User: What is the target, and where is the site?

Expert: It is a PTS EIIB type-1 domain-containing protein from Enterobacterales, possibly just one domain of it. The site is a largely hydrophobic helical face and the strands beside it.

User: The target sequence is: MRYESLADQIVSTIGGKENISSLVHCATRLRFKLKDRSLADSELLKQTAGIITVVESGGQYQVVIGSHVAMSTMILIINTYRIMRKKPRINKV

The starting 67-residue minibinder is: SLAELLSGDHDIKIILQPVDGNVEITFEFIVDGKVVGTVTKTIPDDELSAEDALRLHNEALEEVKQQ

Structure prediction before any mutation:
């Protein structure tokens, strides 16, 4: 499984990077705070390979991915860091 | 002890900051909403990858348990 692809799928399915207020992780879960929860498609995310389930609890949108959660978190953090260092290009695909 | 706290449930917050062509990666270990340990690693910005960051994370976890 390519962890970069999974990280991109998670971000797009929860409404994009702009919709994420914060992210932490524990042993098996990514724990997001989202600005607009209605942008997240929980049913699509649950059907995504590599994702065990989705839980909404304690004001967090939690994506359960098991033992490779740290790698997915690193990918998300690094991609966000690279965007902050570079201006996004309008209409880039 | 930190080792006992970190053997249970904890969260990890990761902060990246550019420093003179390098990136400083700070790992904050959080128990019950409080930062109980912090480790900072530095790697050249051109060498930052998810695999390298994961290796540094695993090293930081072992280091903080020894504090």
């Amino acid at each position: 499984m390519r962890y970069e692809s999974l990280a991109d799928q998670i971000v797009s399915t929860i409404g994009g990077k702009e919709n994420i207020s914060s992210l932490v992780h524990c042993a098996t879960r990514l724990r997001f705070k989202l600005k607009d929860r209605s942008l997240a498609d929980s049913e699509l995310l649950k059907q995504t390979a590599g994702i065990i389930t989705v839980v909404e609890s304690g004001g967090q949108y939690q994506v359960v991915i098991g033992s490779h959660v740290a790698m997915s978190t690193m990918i998300l953090i690094i991609n966000t860091y690279r965007i902050m260092r570079k201006k996004p290009r309008i209409n880039k695909v | 002890s930190l080792a006992e706290l970190l053997s249970g449930d904890h969260d990890i917050k990761i902060i990246l900051q550019p420093v003179d062509g390098n990136v400083e990666i700070t790992f904050e270990f959080i128990v019950d909403g409080k930062v109980v340990g912090t480790v900072t690693k530095t790697i050249p910005d051109d060498e930052l990858s998810a695999e390298d960051a994961l290796r540094l994370h695993n090293e930081a976890l072992e280091e903080v348990k020894q504090q």

How do they meet?

Expert: The binder's first strand pairs with target His25. That strand, a loop and the second helix cover the target's helical face from Ala70 to Arg85. All structures and outcomes here are computer predictions, with nothing measured in a lab.

User: Is the binder variant Asn22Ala + Glu51Leu + Ala53Ile a gain, a loss or neutral?

Expert: A predicted loss. Asn22 in the second strand grazes target Tyr81, while in the helix Glu51 grazes target Met71 and Ala53 rests against Met74. No reliable pose emerges afterward; branched isoleucine may crowd Met74.

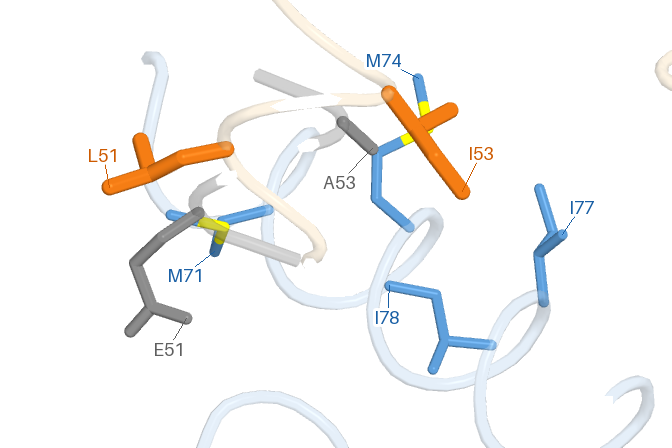
Ala53Ile and Glu51Leu near target Met71 and Met74, with old side chains gray, new ones orange and target residues blue. The close-ups each come from a single predicted structure, whose polar contacts are dashed; a bond that most other predictions lack is treated as absent in the text.

User: Does Val23Leu + Ala53Met raise binding?

Expert: No, predicted binding falls. Val23, in the second strand, contacts target Tyr81. Both substitutions add bulk at existing contacts, which may explain the uncertain docking.

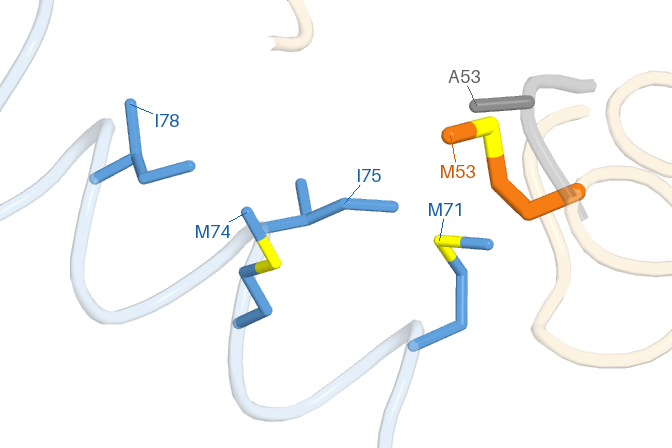
Ala53Met near target Met74 and Ile78.

User: How does Ile12Leu + Leu48Asn compare with the current lead, still the starting design?

Expert: It is expected to bind worse, with no dependable pose. Ile12 makes the backbone pairing with target His25, and loop residue Leu48 covers target Ile78 and Tyr81. Polar asparagine probably suits that greasy patch poorly.

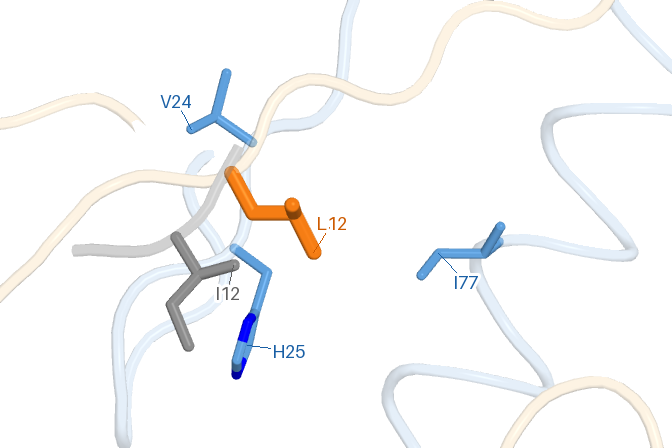
Ile12Leu near target Val24 and His25.

User: Gain, loss or neutral for His10Met + Leu16Trp + Ser49Arg?

Expert: A computed loss. Loop residues His10 and Ser49 are peripheral, but first-strand Leu16 sits against target Ile77 and Tyr81. Tryptophan may be too large there, though the placement is too uncertain to tell.

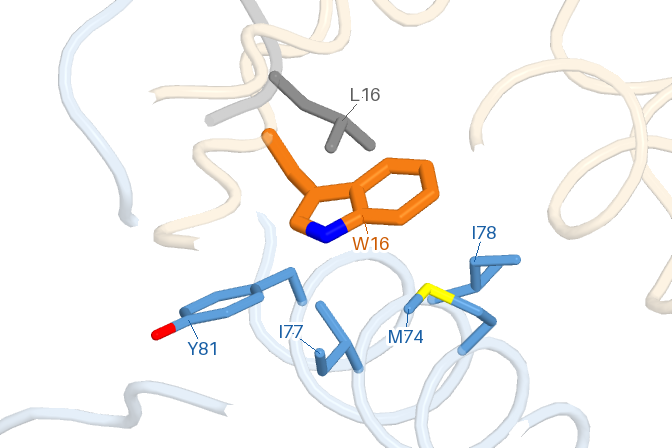
Leu16Trp near target Ile77 and Tyr81.

User: Does Ile14Pro + Gln17Arg + His57Glu strengthen binding?

Expert: It does, by a large predicted margin, and becomes the current lead. In the first strand, Pro14 meets target Thr73 and Met74, where isoleucine met Met74 and Ile77, and Arg17 newly brushes Tyr81. In the helix, Glu57 keeps histidine's contact with target Met74 and adds a hydrogen bond to His25. That bond and proline's rigidity may both help, but their effects cannot be separated.

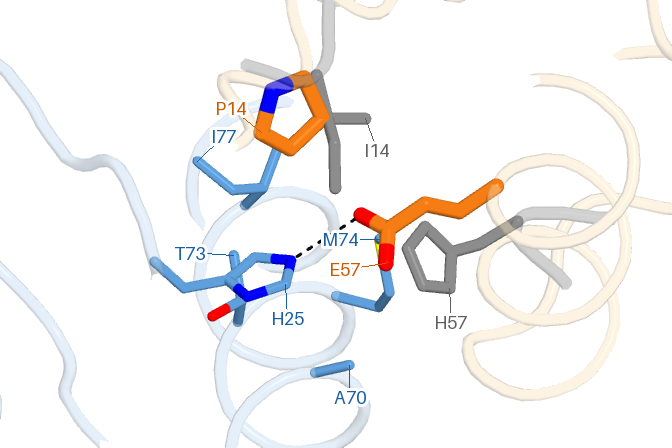
Ile14Pro and His57Glu near target His25, Thr73 and Met74.

User: Where does Val23Ala + Leu48Phe + Ala53Arg stand against this lead?

Expert: Far below it in predicted binding, with no settled pose. Alanine shortens a contact with target Tyr81, phenylalanine may crowd Ile78, and arginine brings charge to nonpolar Met74.

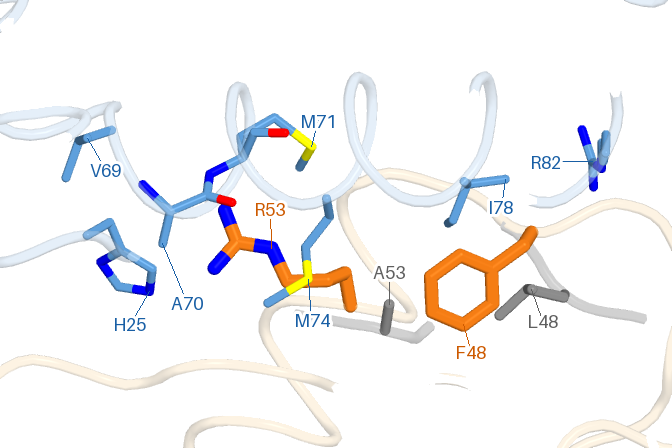
Leu48Phe and Ala53Arg overlaid on the lead's pose, near target Met74, Ile78 and Arg82.

User: How would you label Pro14Leu + Leu16Met + Leu54Met?

Expert: A large predicted loss. Leu14 trades target Thr73 for Ile77, and Met16 loses the lead's contact with Ile78. In the helix, Met54 reaches beyond target Ala70 to Met71 and Met74, but binder Ala50 loses Met74 and Ile75. The longer side chains may unseat the helix.

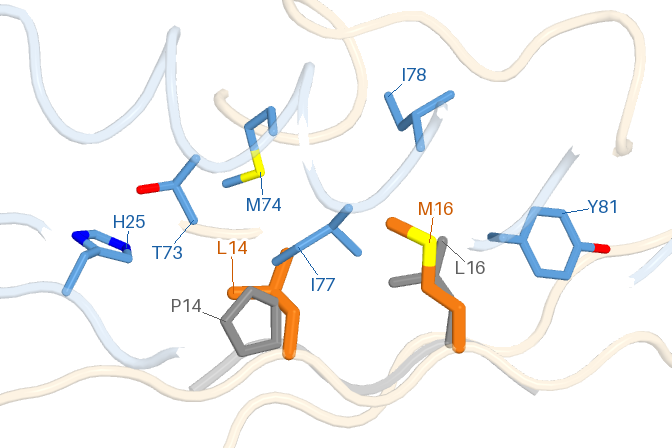
Leu16Met and Pro14Leu near target Thr73, Ile77 and Ile78.

User: Does Pro14Ala + Ala53Ile improve binding?

Expert: No, modelled binding drops sharply and the docking is unresolved. Both positions touch target Met74, so losing the proline ring or enlarging Ala53 could spoil the fit.

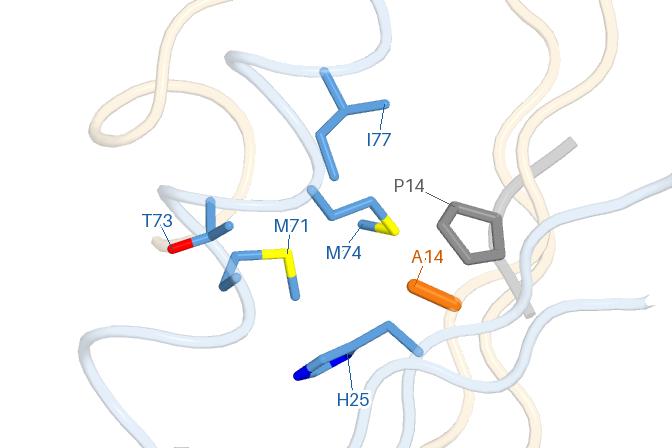
Pro14Ala near target Thr73 and Met74.

User: How does Phe27Met + Ala50Ser compare?

Expert: It is predicted to bind worse. Second-strand position 27 loses its faint contact with target Met74. Ser50, in the helix, still touches target Met74 and Ile75, but its hydroxyl may be unwelcome against them.

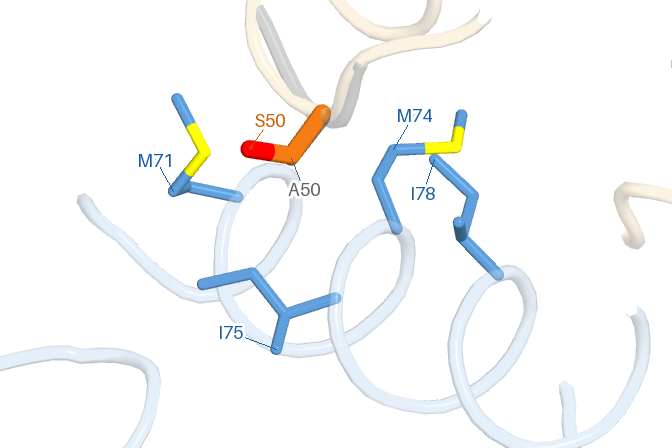
Ala50Ser near target Met74 and Ile75.

User: Is Phe27Lys + Glu57Asp a gain, a loss or neutral?

Expert: A large computed loss. Lys27 still grazes target Met74, while Asp57 loses both Met74 and the His25 hydrogen bond. Aspartate keeps the charge but seems too short; lysine may also disturb the binder's own packing.

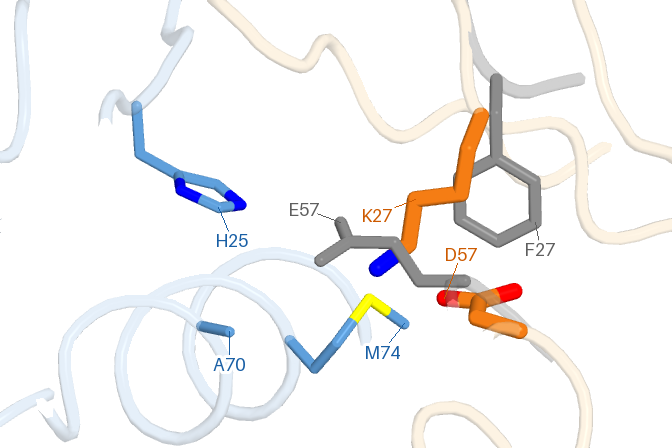
Glu57Asp and Phe27Lys near target His25 and Met74.

User: Does Ile12Phe + Leu48Ala + Glu57Arg raise binding?

Expert: No, expected binding falls steeply, leaving no trustworthy pose. Phenylalanine enlarges the residue paired with target His25, alanine offers Ile78 little cover, and arginine removes the carboxylate that bonds to His25. Any could contribute.

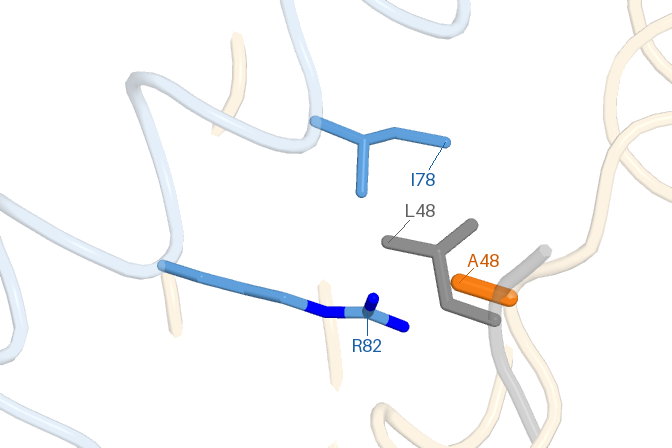
Leu48Ala overlaid on the lead's pose, near target Ile78 and Arg82.

User: With Leu16Met + Glu57Met, how does the binder compare?

Expert: It is modelled as much weaker, with uncertain placement. Met57 cannot reproduce glutamate's hydrogen bond to target His25, and flexible Met16 may fit Ile77, Ile78 and Tyr81 less snugly than leucine.

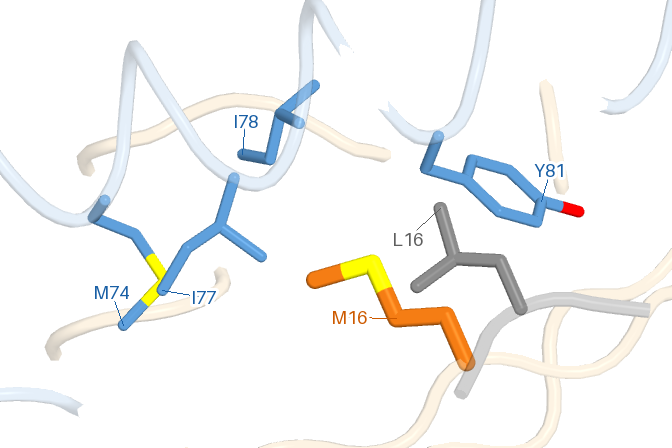
Leu16Met near target Ile77, Ile78 and Tyr81.

User: What is the label for Leu16Gln + Leu48Arg + Leu54Lys?

Expert: A heavy predicted loss, without a clear pose. Leucines facing target Ile77, Ile78 and Ala70 all turn polar or charged, probably weakening the hydrophobic center of the interface.

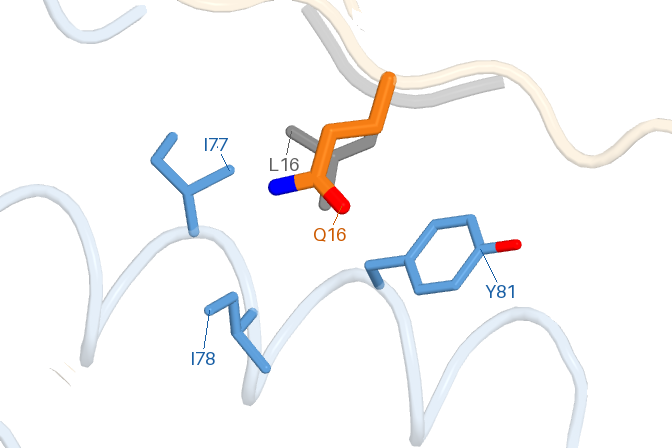
Leu16Gln overlaid on the lead's pose, near target Ile77, Ile78 and Tyr81.

User: Does Asn22Lys + Leu48Phe + Ala53Lys help binding?

Expert: No, it lowers predicted binding greatly, and no convincing complex forms. Asn22 is marginal, so likelier causes are an aromatic ring crowding target Ile78 or a long, charged side chain against Met74.

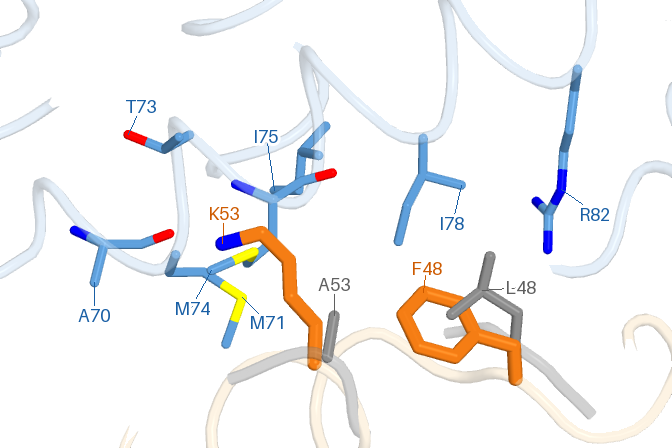
Leu48Phe and Ala53Lys overlaid on the lead's pose, near target Met74 and Ile78.

User: How does Asp45Glu + Glu57Lys measure up to the lead?

Expert: Its computed binding is far worse, and its pose indeterminate. Loop residue Asp45 only skims target Tyr81 and Arg85 in this lead, and glutamate preserves its charge. Reversing the charge beside target His25 looks more disruptive.

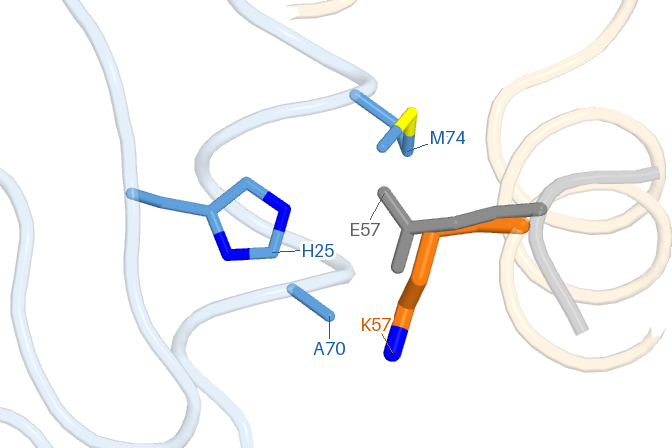
Glu57Lys near target His25 and Met74.

User: Gain, loss or neutral for Arg17Val + Ile30Val + Asp46Gln?

Expert: A large predicted loss, with no reliable docking. Arg17 and second-strand Ile30 only graze target Tyr81 and Val24, respectively, and loop residue Asp46 has no stable contact. The contacts don't explain this result.

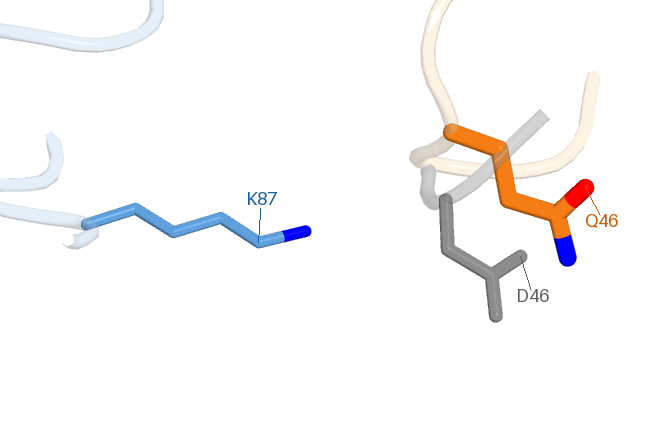
Asp46Gln overlaid on the lead's pose, near target Lys87.

User: Does Lys13Val + Ala50Phe + Glu57Ser increase binding?

Expert: No, expected binding is much lower and the pose unresolved. First-strand Lys13 lies against target Val24 in the lead. Phenylalanine may overfill the space by target Met74 and Ile75, and serine is probably too short to reach His25.

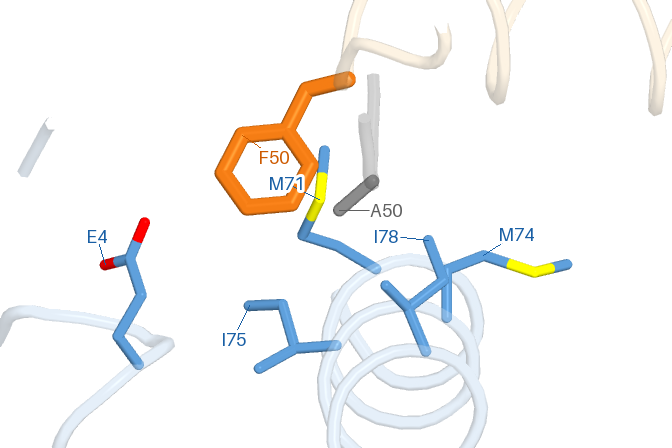
Ala50Phe overlaid on the lead's pose, near target Met74 and Ile75.

User: How does Asp45Glu + Asp52Asn compare?

Expert: It is predicted to bind better and becomes the current lead. Glu45 hydrogen-bonds to target Tyr81 and forms a salt bridge with Arg85, regaining links that Asp45 made in the starting design. Helix position 52 has no lasting target contact either way. Glutamate's reach is thus the likelier cause, which also points to Glu57Lys as the problem in the earlier pairing.

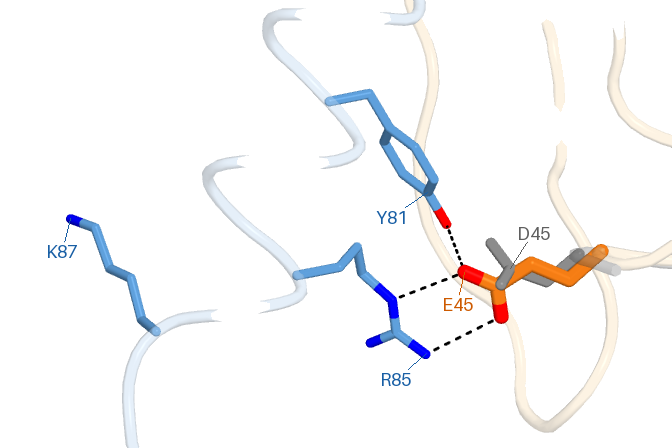
Asp45Glu near target Tyr81 and Arg85.

User: How would you label Arg17Gly + Ala50Val?

Expert: A predicted gain, and it takes over as the current lead. Gly17 skims target Tyr81 as arginine did, Val50 keeps alanine's contacts with Met74 and Ile75, and binder Glu45 now also leans on Tyr81. Valine may fill its nonpolar space better without phenylalanine's bulk, though glycine could share the credit.

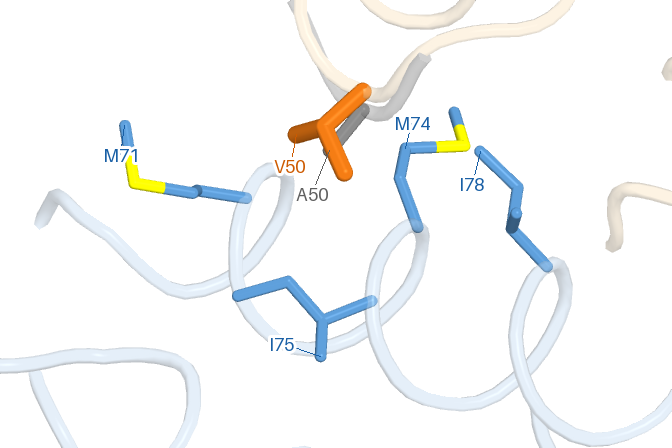
Ala50Val near target Met74 and Ile75.

User: Which design is best overall?

Expert: That one, carrying Ile14Pro + Gln17Gly + Asp45Glu + Ala50Val + Asp52Asn + His57Glu. It is predicted to bind far better than the start, with a confidently modelled interface.

Its sequence is: SLAELLSGDHDIKPILGPVDGNVEITFEFIVDGKVVGTVTKTIPEDELSVENALRLENEALEEVKQQ

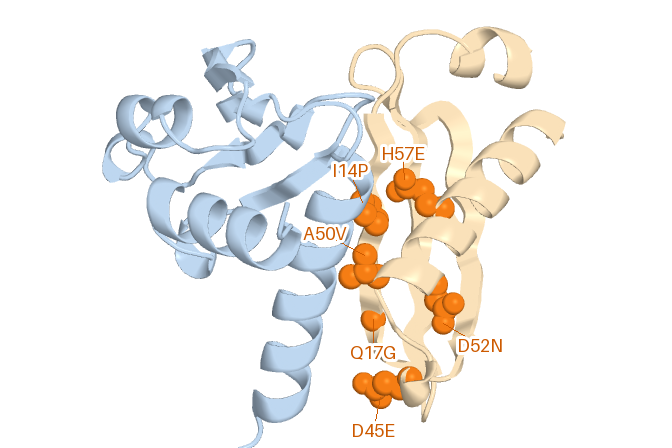
The final complex, with the target pale blue, the binder pale orange and side chains that differ from the start as orange spheres.

User: What does this target want from a binder?

Expert: The predictions favor closely fitted nonpolar side chains along the target helix: binder Pro14 at Thr73 and Met74, Leu16 and Leu48 around Ile78 and Tyr81, and Val50, Ala53 and Leu54 across Ala70, Met71, Met74 and Ile75. Binder Pro18 and Val23 add cover for target Tyr81.

Polar links frame this patch. Binder Ile12 pairs through its backbone with target His25, Asp11 forms a salt bridge with target Arg31, and Leu48's backbone bonds to target Arg82. Glutamate is favored at binder position 57, reaching target His25, and at 45, reaching Tyr81 and Arg85.

Since substitutions come in groups, individual effects remain inferences. Still, the predictions argue against enlarging binder Ala53, replacing Pro14, Leu16, Leu48 or Glu57, and putting charged or bulky aromatic side chains against the target's hydrophobic patch.